# Building a two-helix minibinder against a tail fiber assembly protein: what each edit does

The target is a tail fiber assembly protein from Eubacteriales (the sequence shown may be one domain of it). The binder is a 63-residue minibinder that lays two helices on the site.

The chemical problem is a mixed surface. The target offers greasy and aromatic patches: Y22 and V23 on a strand, Y18 and F85 in loops, and L90, A93, T96 and A97 along a helix. Charges surround them: E13, E24, K25 and E89. A binder has to cover the first group without leaving the second poorly matched.

Target sequence: MRILDEQGHELQEQEIDYNTGYVEKEKILVARHKAVEGVEEKGHWETVAEYANGGKDVEWVVDVPGVEEKDAWDEYEDILRFKVFSAEELAQAEITALKQKLSDTDYIAIKIAEGVSTWEEYPEMKVQRQAWRDEINRLEATS

Starting binder: QSLEEIIKILKKIKDILIDQIPELIKQKDFTKAFIAARILRRVAQILQALKKKEKKEKNKSNQ

In the starting model, helix 1 of the binder sets I18, I21, P22 and I25 against the strand and F85, while K14, D19 and K26 form salt bridges with E13, K25 and E24. Helix 2 places F30, T31 and F34 along the target's helix, A37 on F85, and L40 and R41 at Y18.

Structures and outcomes here are all computed; no experiment has checked any of them. Each trial edits the best design so far, called the baseline.

## Trial 1: I18L, K26L, L40A

This triple edit underperforms the baseline in silico by a wide margin, and the baseline stays. Before the edits, binder I18 packs on target V23, K26 pairs with E24, and L40 covers Y18. Afterwards the model gives no placement reliable enough to read contacts from. Losing a charge partner for E24 and trimming the side chain over Y18 could both plausibly hurt, but the trial can't separate the three edits.

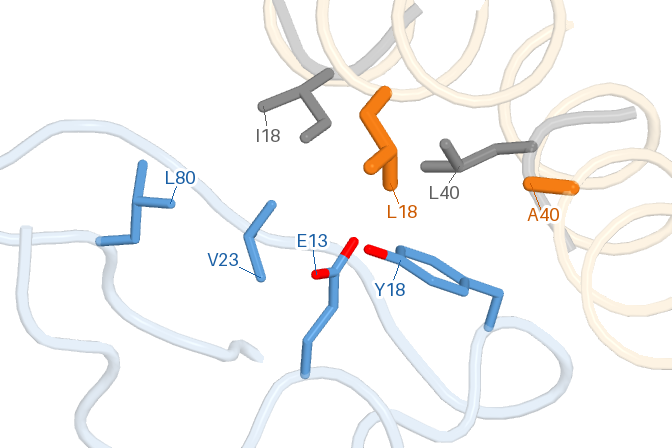
Close-up of I18L and L40A, old side chains gray and new ones orange, with target residues E13, Y18, V23 and L80 in blue. The close-ups each come from a single predicted structure, whose polar contacts are dashed; the text follows the consensus of the predictions, so the two can differ.

## Trial 2: F30Y

Swapping this helix 2 phenylalanine for tyrosine leaves the design level with the baseline, so F30 is kept. F30 lies against target E89, Q92 and A93; Y30 holds the first two and loses A93. The two side chains are both aromatic and similar in size, which probably explains the small effect.

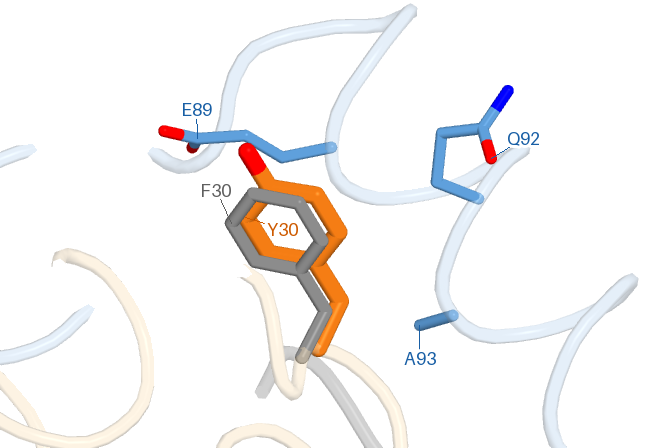
Close-up of F30Y with target residues E89, Q92 and A93.

## Trial 3: F34M

Methionine at position 34, in the middle of helix 2, makes no real difference in silico, and the baseline keeps F34. The phenylalanine touches target F85 and L90. M34 keeps both and adds E89 and A93, yet the extra contacts bring no predicted gain. One apolar side chain replaces another here, so the patch may simply be served equally well by either.

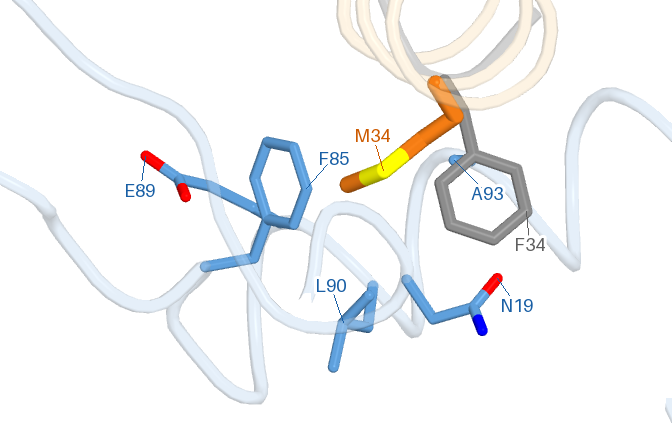
Close-up of F34M with target residues N19, F85, E89, L90 and A93.

## Trial 4: K14D, P22R, K56E

Together these edits are predicted to impair binding, and the baseline is unchanged. On helix 1, K14 loses its salt bridge with target E13, and D14 finds no steady partner. R22 still touches E24 but no longer covers Y22. Position 56, far along helix 2, has no steady target contact before or after. Elsewhere, I18 gains K25 and R41 loses its packing on N19. Putting a negative charge where a lysine faced E13 is a likely cost, though the trial doesn't isolate it.

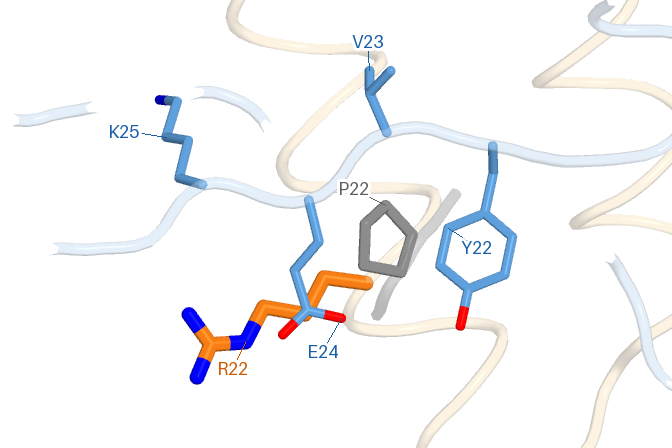
Close-up of P22R with target residues Y22, V23, E24 and K25.

## Trial 5: K14N, I18V, I25F

The combination comes out even with the baseline and isn't carried forward. N14 gives up the salt bridge with target E13, while V18 still packs on V23. At position 25, near the end of helix 1, isoleucine covers Y22 and F85; phenylalanine covers both and reaches E89. F34 also gains E89, while A37 loses F85. Gains and losses may offset each other, but the contacts can't settle that.

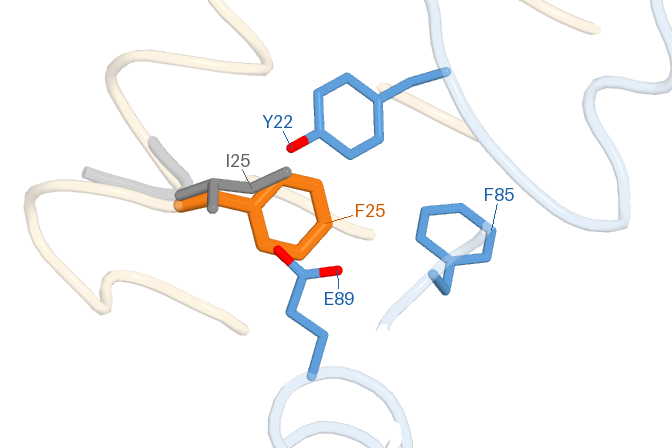
Close-up of I25F with target residues Y22, F85 and E89.

## Trial 6: D19N

Removing the charge from this helix 1 residue has little predicted effect, and D19 remains. D19 forms a salt bridge with target K25; N19 on the binder replaces it with a hydrogen bond to the same lysine. The polar partnership survives without the charge, which may be why so little changes.

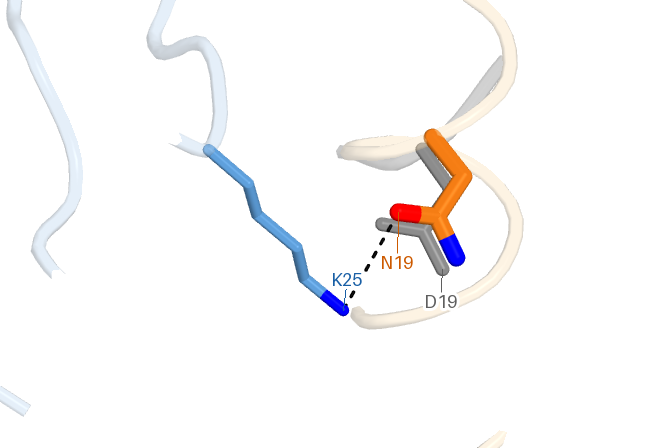
Close-up of D19N with target residue K25.

## Trial 7: D19E

Keeping the charge but lengthening the side chain also gives a result on par with the baseline, which again keeps D19. E19 retains the salt bridge with target K25 and packs against it as well, while F30 loses its contact with A93. With the same charge pairing in place, a large shift would be surprising.

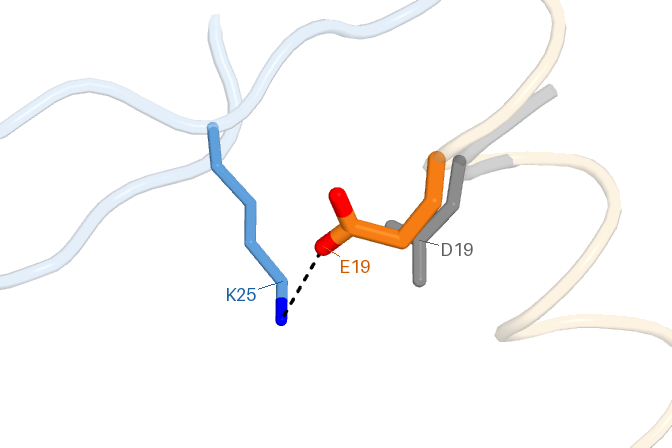
Close-up of D19E with target residue K25.

## Trial 8: I25M

This single edit outperforms the baseline in silico, so M25 is carried forward. Isoleucine at this helix 1 position packs on target Y22 and F85; methionine keeps both and adds E89. Elsewhere, R41 loses its hydrogen bond to target N19. A long, flexible, apolar side chain probably suits the two aromatic rings. The E89 contact alone is a weak explanation, since F25 made it too, in a combination that brought no gain.

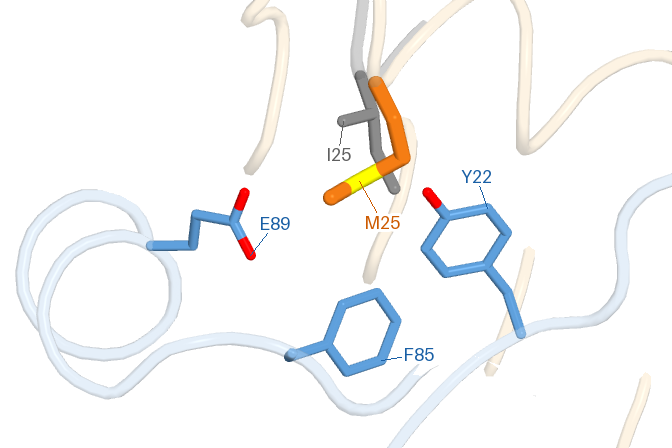
Close-up of I25M with target residues Y22, F85 and E89.

## Trial 9: A44H

Histidine here performs much like the baseline, and A44 stays. This position, late in helix 2, makes only slight contact with target Y18 as alanine. H44 packs on E13 and Y18, and its side chain hydrogen-bonds to the backbone of E13. More contacts, then, but no predicted benefit; the contacts themselves don't say why.

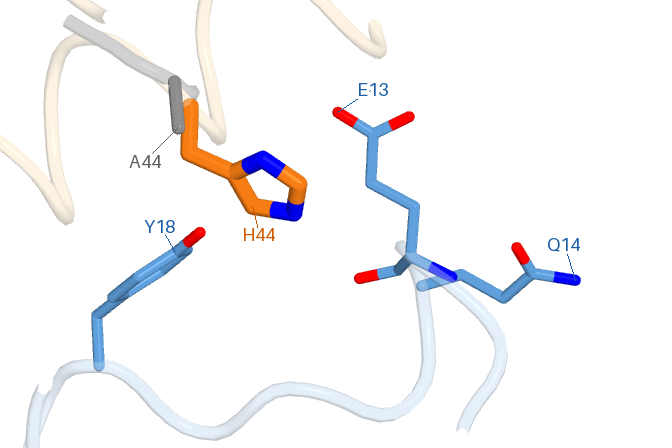
Close-up of A44H with target residues E13, Q14 and Y18.

## Trial 10: T31L

Leucine at position 31 is predicted to improve binding, and L31 joins the baseline. Threonine, early in helix 2, touches only target T96. Leucine spreads over A93, T96 and A97. The likely reason is a larger, fully apolar side chain meeting a surface made mostly of small, apolar groups.

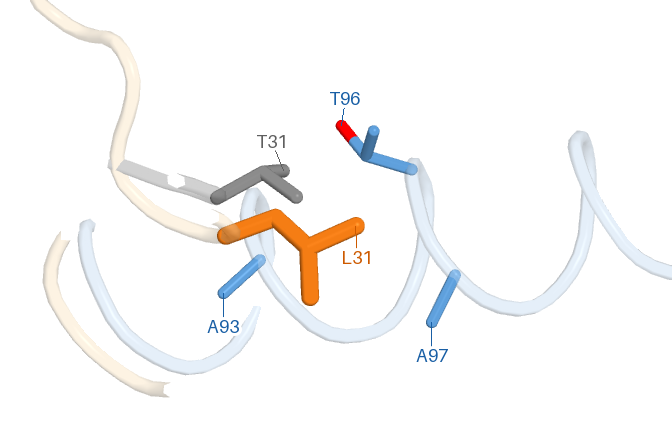
Close-up of T31L with target residues A93, T96 and A97.

## Trial 11: L31Y, A33W, R41Y

Introducing three aromatics on helix 2 makes the design far worse in silico, so none is kept. Y31 holds target T96 and gains Q100, but leaves A93 and A97. W33 builds new contacts with F85, E89 and A93, where alanine only grazed F85. Y41 still packs on Y18 and N19, as arginine did. Meanwhile F30 loses E89, F34 loses L90, and K14 picks up Y18. The added bulk may be displacing good neighboring contacts, though which edit is responsible remains open.

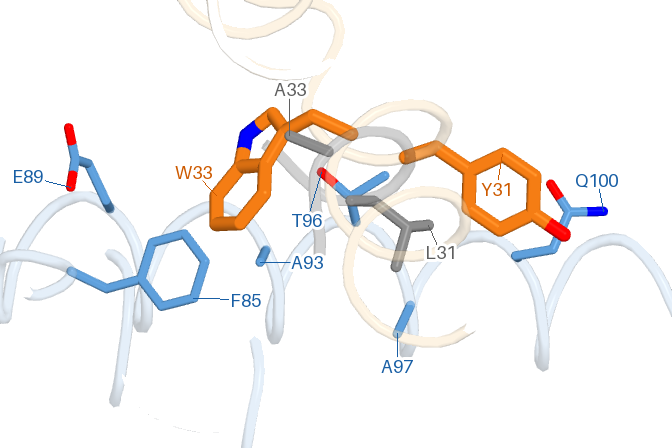
Close-up of L31Y and A33W with target residues F85, E89, A93, T96, A97 and Q100.

## Trial 12: L40K

Lysine at position 40 is predicted to impair binding severely, and L40 stays. This edit stands alone, so the effect belongs to it. Leucine, on the second half of helix 2, packs on target Y18. K40 still packs there and adds a hydrogen bond to the same tyrosine. Presumably, placing a charge at a greasy contact costs more than that bond returns.

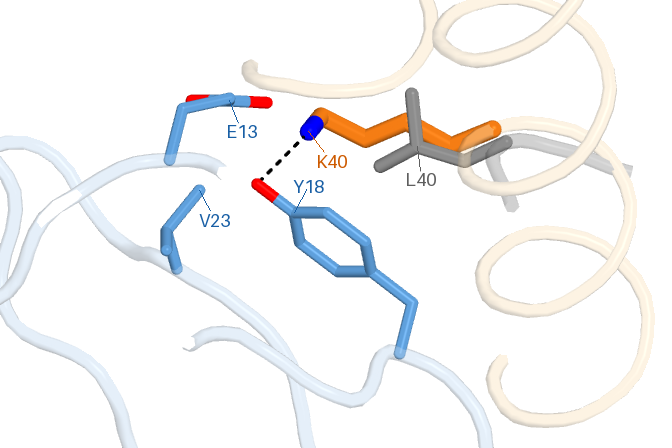
Close-up of L40K with target residues E13, Y18 and V23.

## Trial 13: M25R, K26R, L31R

Three arginines at once underperform the baseline, which is retained. R25 keeps target Y22 and F85, hydrogen-bonds to Y22 and forms a salt bridge with E89. R26 preserves the pairing with E24, and R31 still touches A93, T96 and A97. On paper almost nothing is lost. A reasonable inference is that charged side chains fit poorly where M25 and L31 offered apolar ones, but the edits aren't separated.

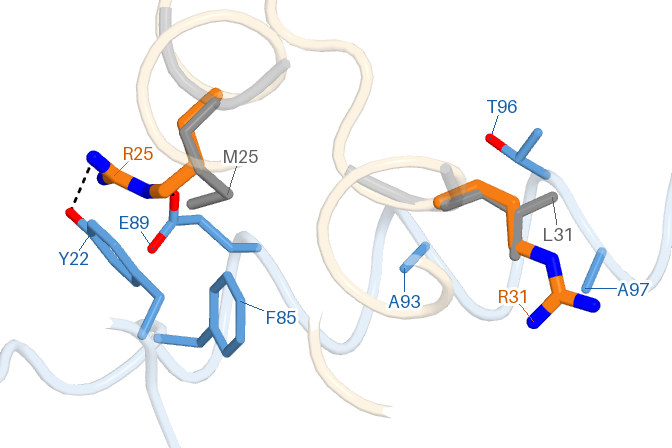
Close-up of M25R and L31R with target residues Y22, F85, E89, A93, T96 and A97.

## Trial 14: F34I, R41N, Q48V

This set of helix 2 edits outperforms the baseline in silico, and all three are carried forward. I34 covers the same target residues as phenylalanine did, F85 and L90. N41 keeps its packing on Y18 and N19, and its side chain gains a hydrogen bond to the backbone of Y18. Position 48 has no steady target contact either way. The new hydrogen bond is one plausible contributor, but the credit can't be assigned.

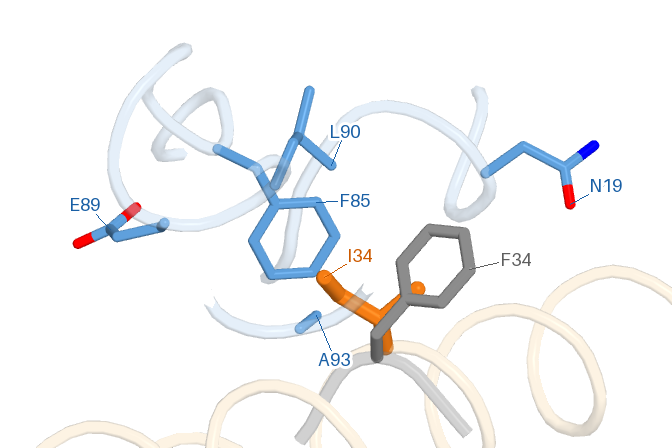
Close-up of F34I with target residues N19, F85, E89, L90 and A93.

## Trial 15: I34L, A37I, N41Y

Here the predicted result is far worse than the baseline, which keeps I34, A37 and N41. L34 only grazes target F85 and A93, losing L90. I37 reaches Y18 and Y22 as well as F85, where alanine touched F85 alone. Y41 retains Y18 but gives up N19 and the backbone hydrogen bond. L31 loses all its contacts, and I18 gains L80. Extra bulk at positions 37 and 41 may be shifting the helix off its patch; the trial can't say which edit does it.

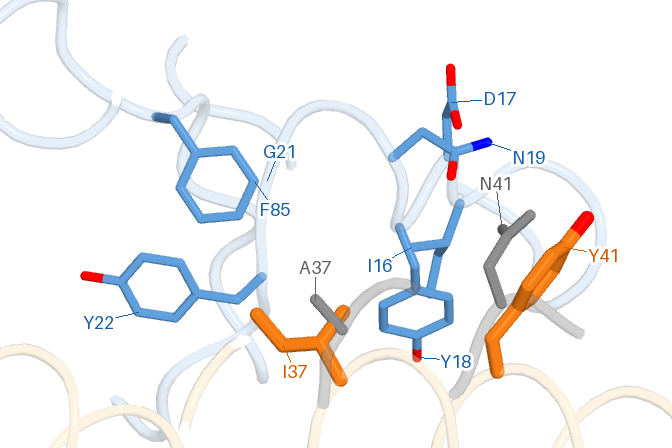
Close-up of A37I and N41Y with target residues I16, D17, Y18, N19, G21, Y22 and F85.

## Trial 16: P22E

Glutamate at position 22 ends up level with the baseline, so P22 is kept. The helix 1 proline packs on target Y22 and E24. E22 loses the tyrosine and sits near E24 with a matching negative charge, while V48 gains a contact with Q14. Like charges should repel, yet the predicted cost is negligible, and the contacts don't fully explain why.

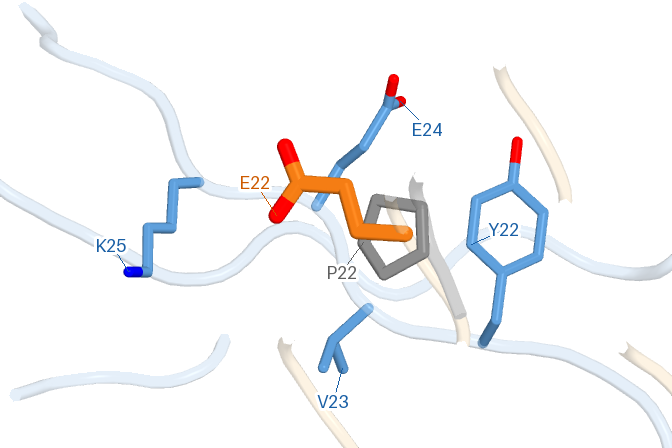
Close-up of P22E with target residues Y22, V23, E24 and K25.

## The final design

The best design is the baseline after trial 14: the start plus I25M, T31L, F34I, R41N and Q48V. It is predicted to be far better than the start, with a confidently modelled interface.

Final binder: QSLEEIIKILKKIKDILIDQIPELMKQKDFLKAIIAARILNRVAQILVALKKKEKKEKNKSNQ

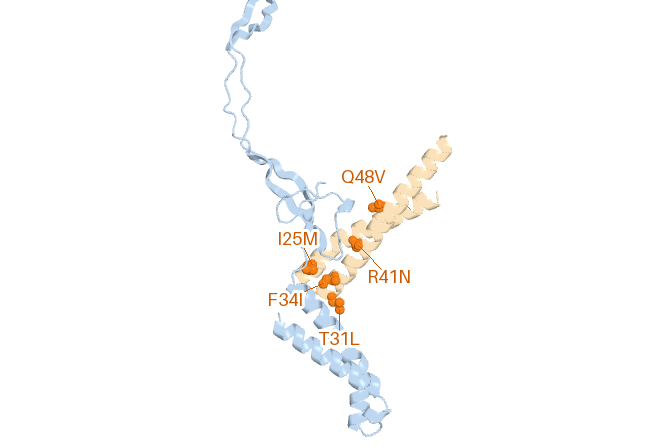
The whole final complex, target pale blue and binder pale orange, with side chains that differ from the start as orange spheres.

## What this target wants from a binder

The predictions favor an apolar core with modest polar edges. At position 25, facing Y22 and F85, methionine is the best-supported choice; arginine appears only in a losing combination. At position 31, over A93, T96 and A97, leucine beats threonine on its own, while tyrosine and arginine both sit in combinations that fall behind.

Position 40 needs an apolar side chain against Y18. Lysine there is clearly unfavorable in the model, and alanine belongs to a failed set. Position 34 accepts phenylalanine or methionine, and isoleucine sits in a winning set. Position 30 tolerates either phenylalanine or tyrosine.

At the edges, an acid or asparagine at 19 suits K25 about equally. A positive charge at 26 matches E24, though arginine there is untested alone. Lysine at 14 matches E13, but one mixed trial without it holds level, so its worth is uncertain. Asparagine at 41 looks promising beside Y18 and N19, with its share of the gain unresolved.

What to avoid, as far as the model shows, is charge on the greasy patches and, more tentatively, added bulk at 33, 37 and 41. Contact tallies also mislead: several edits gain contacts and gain nothing else.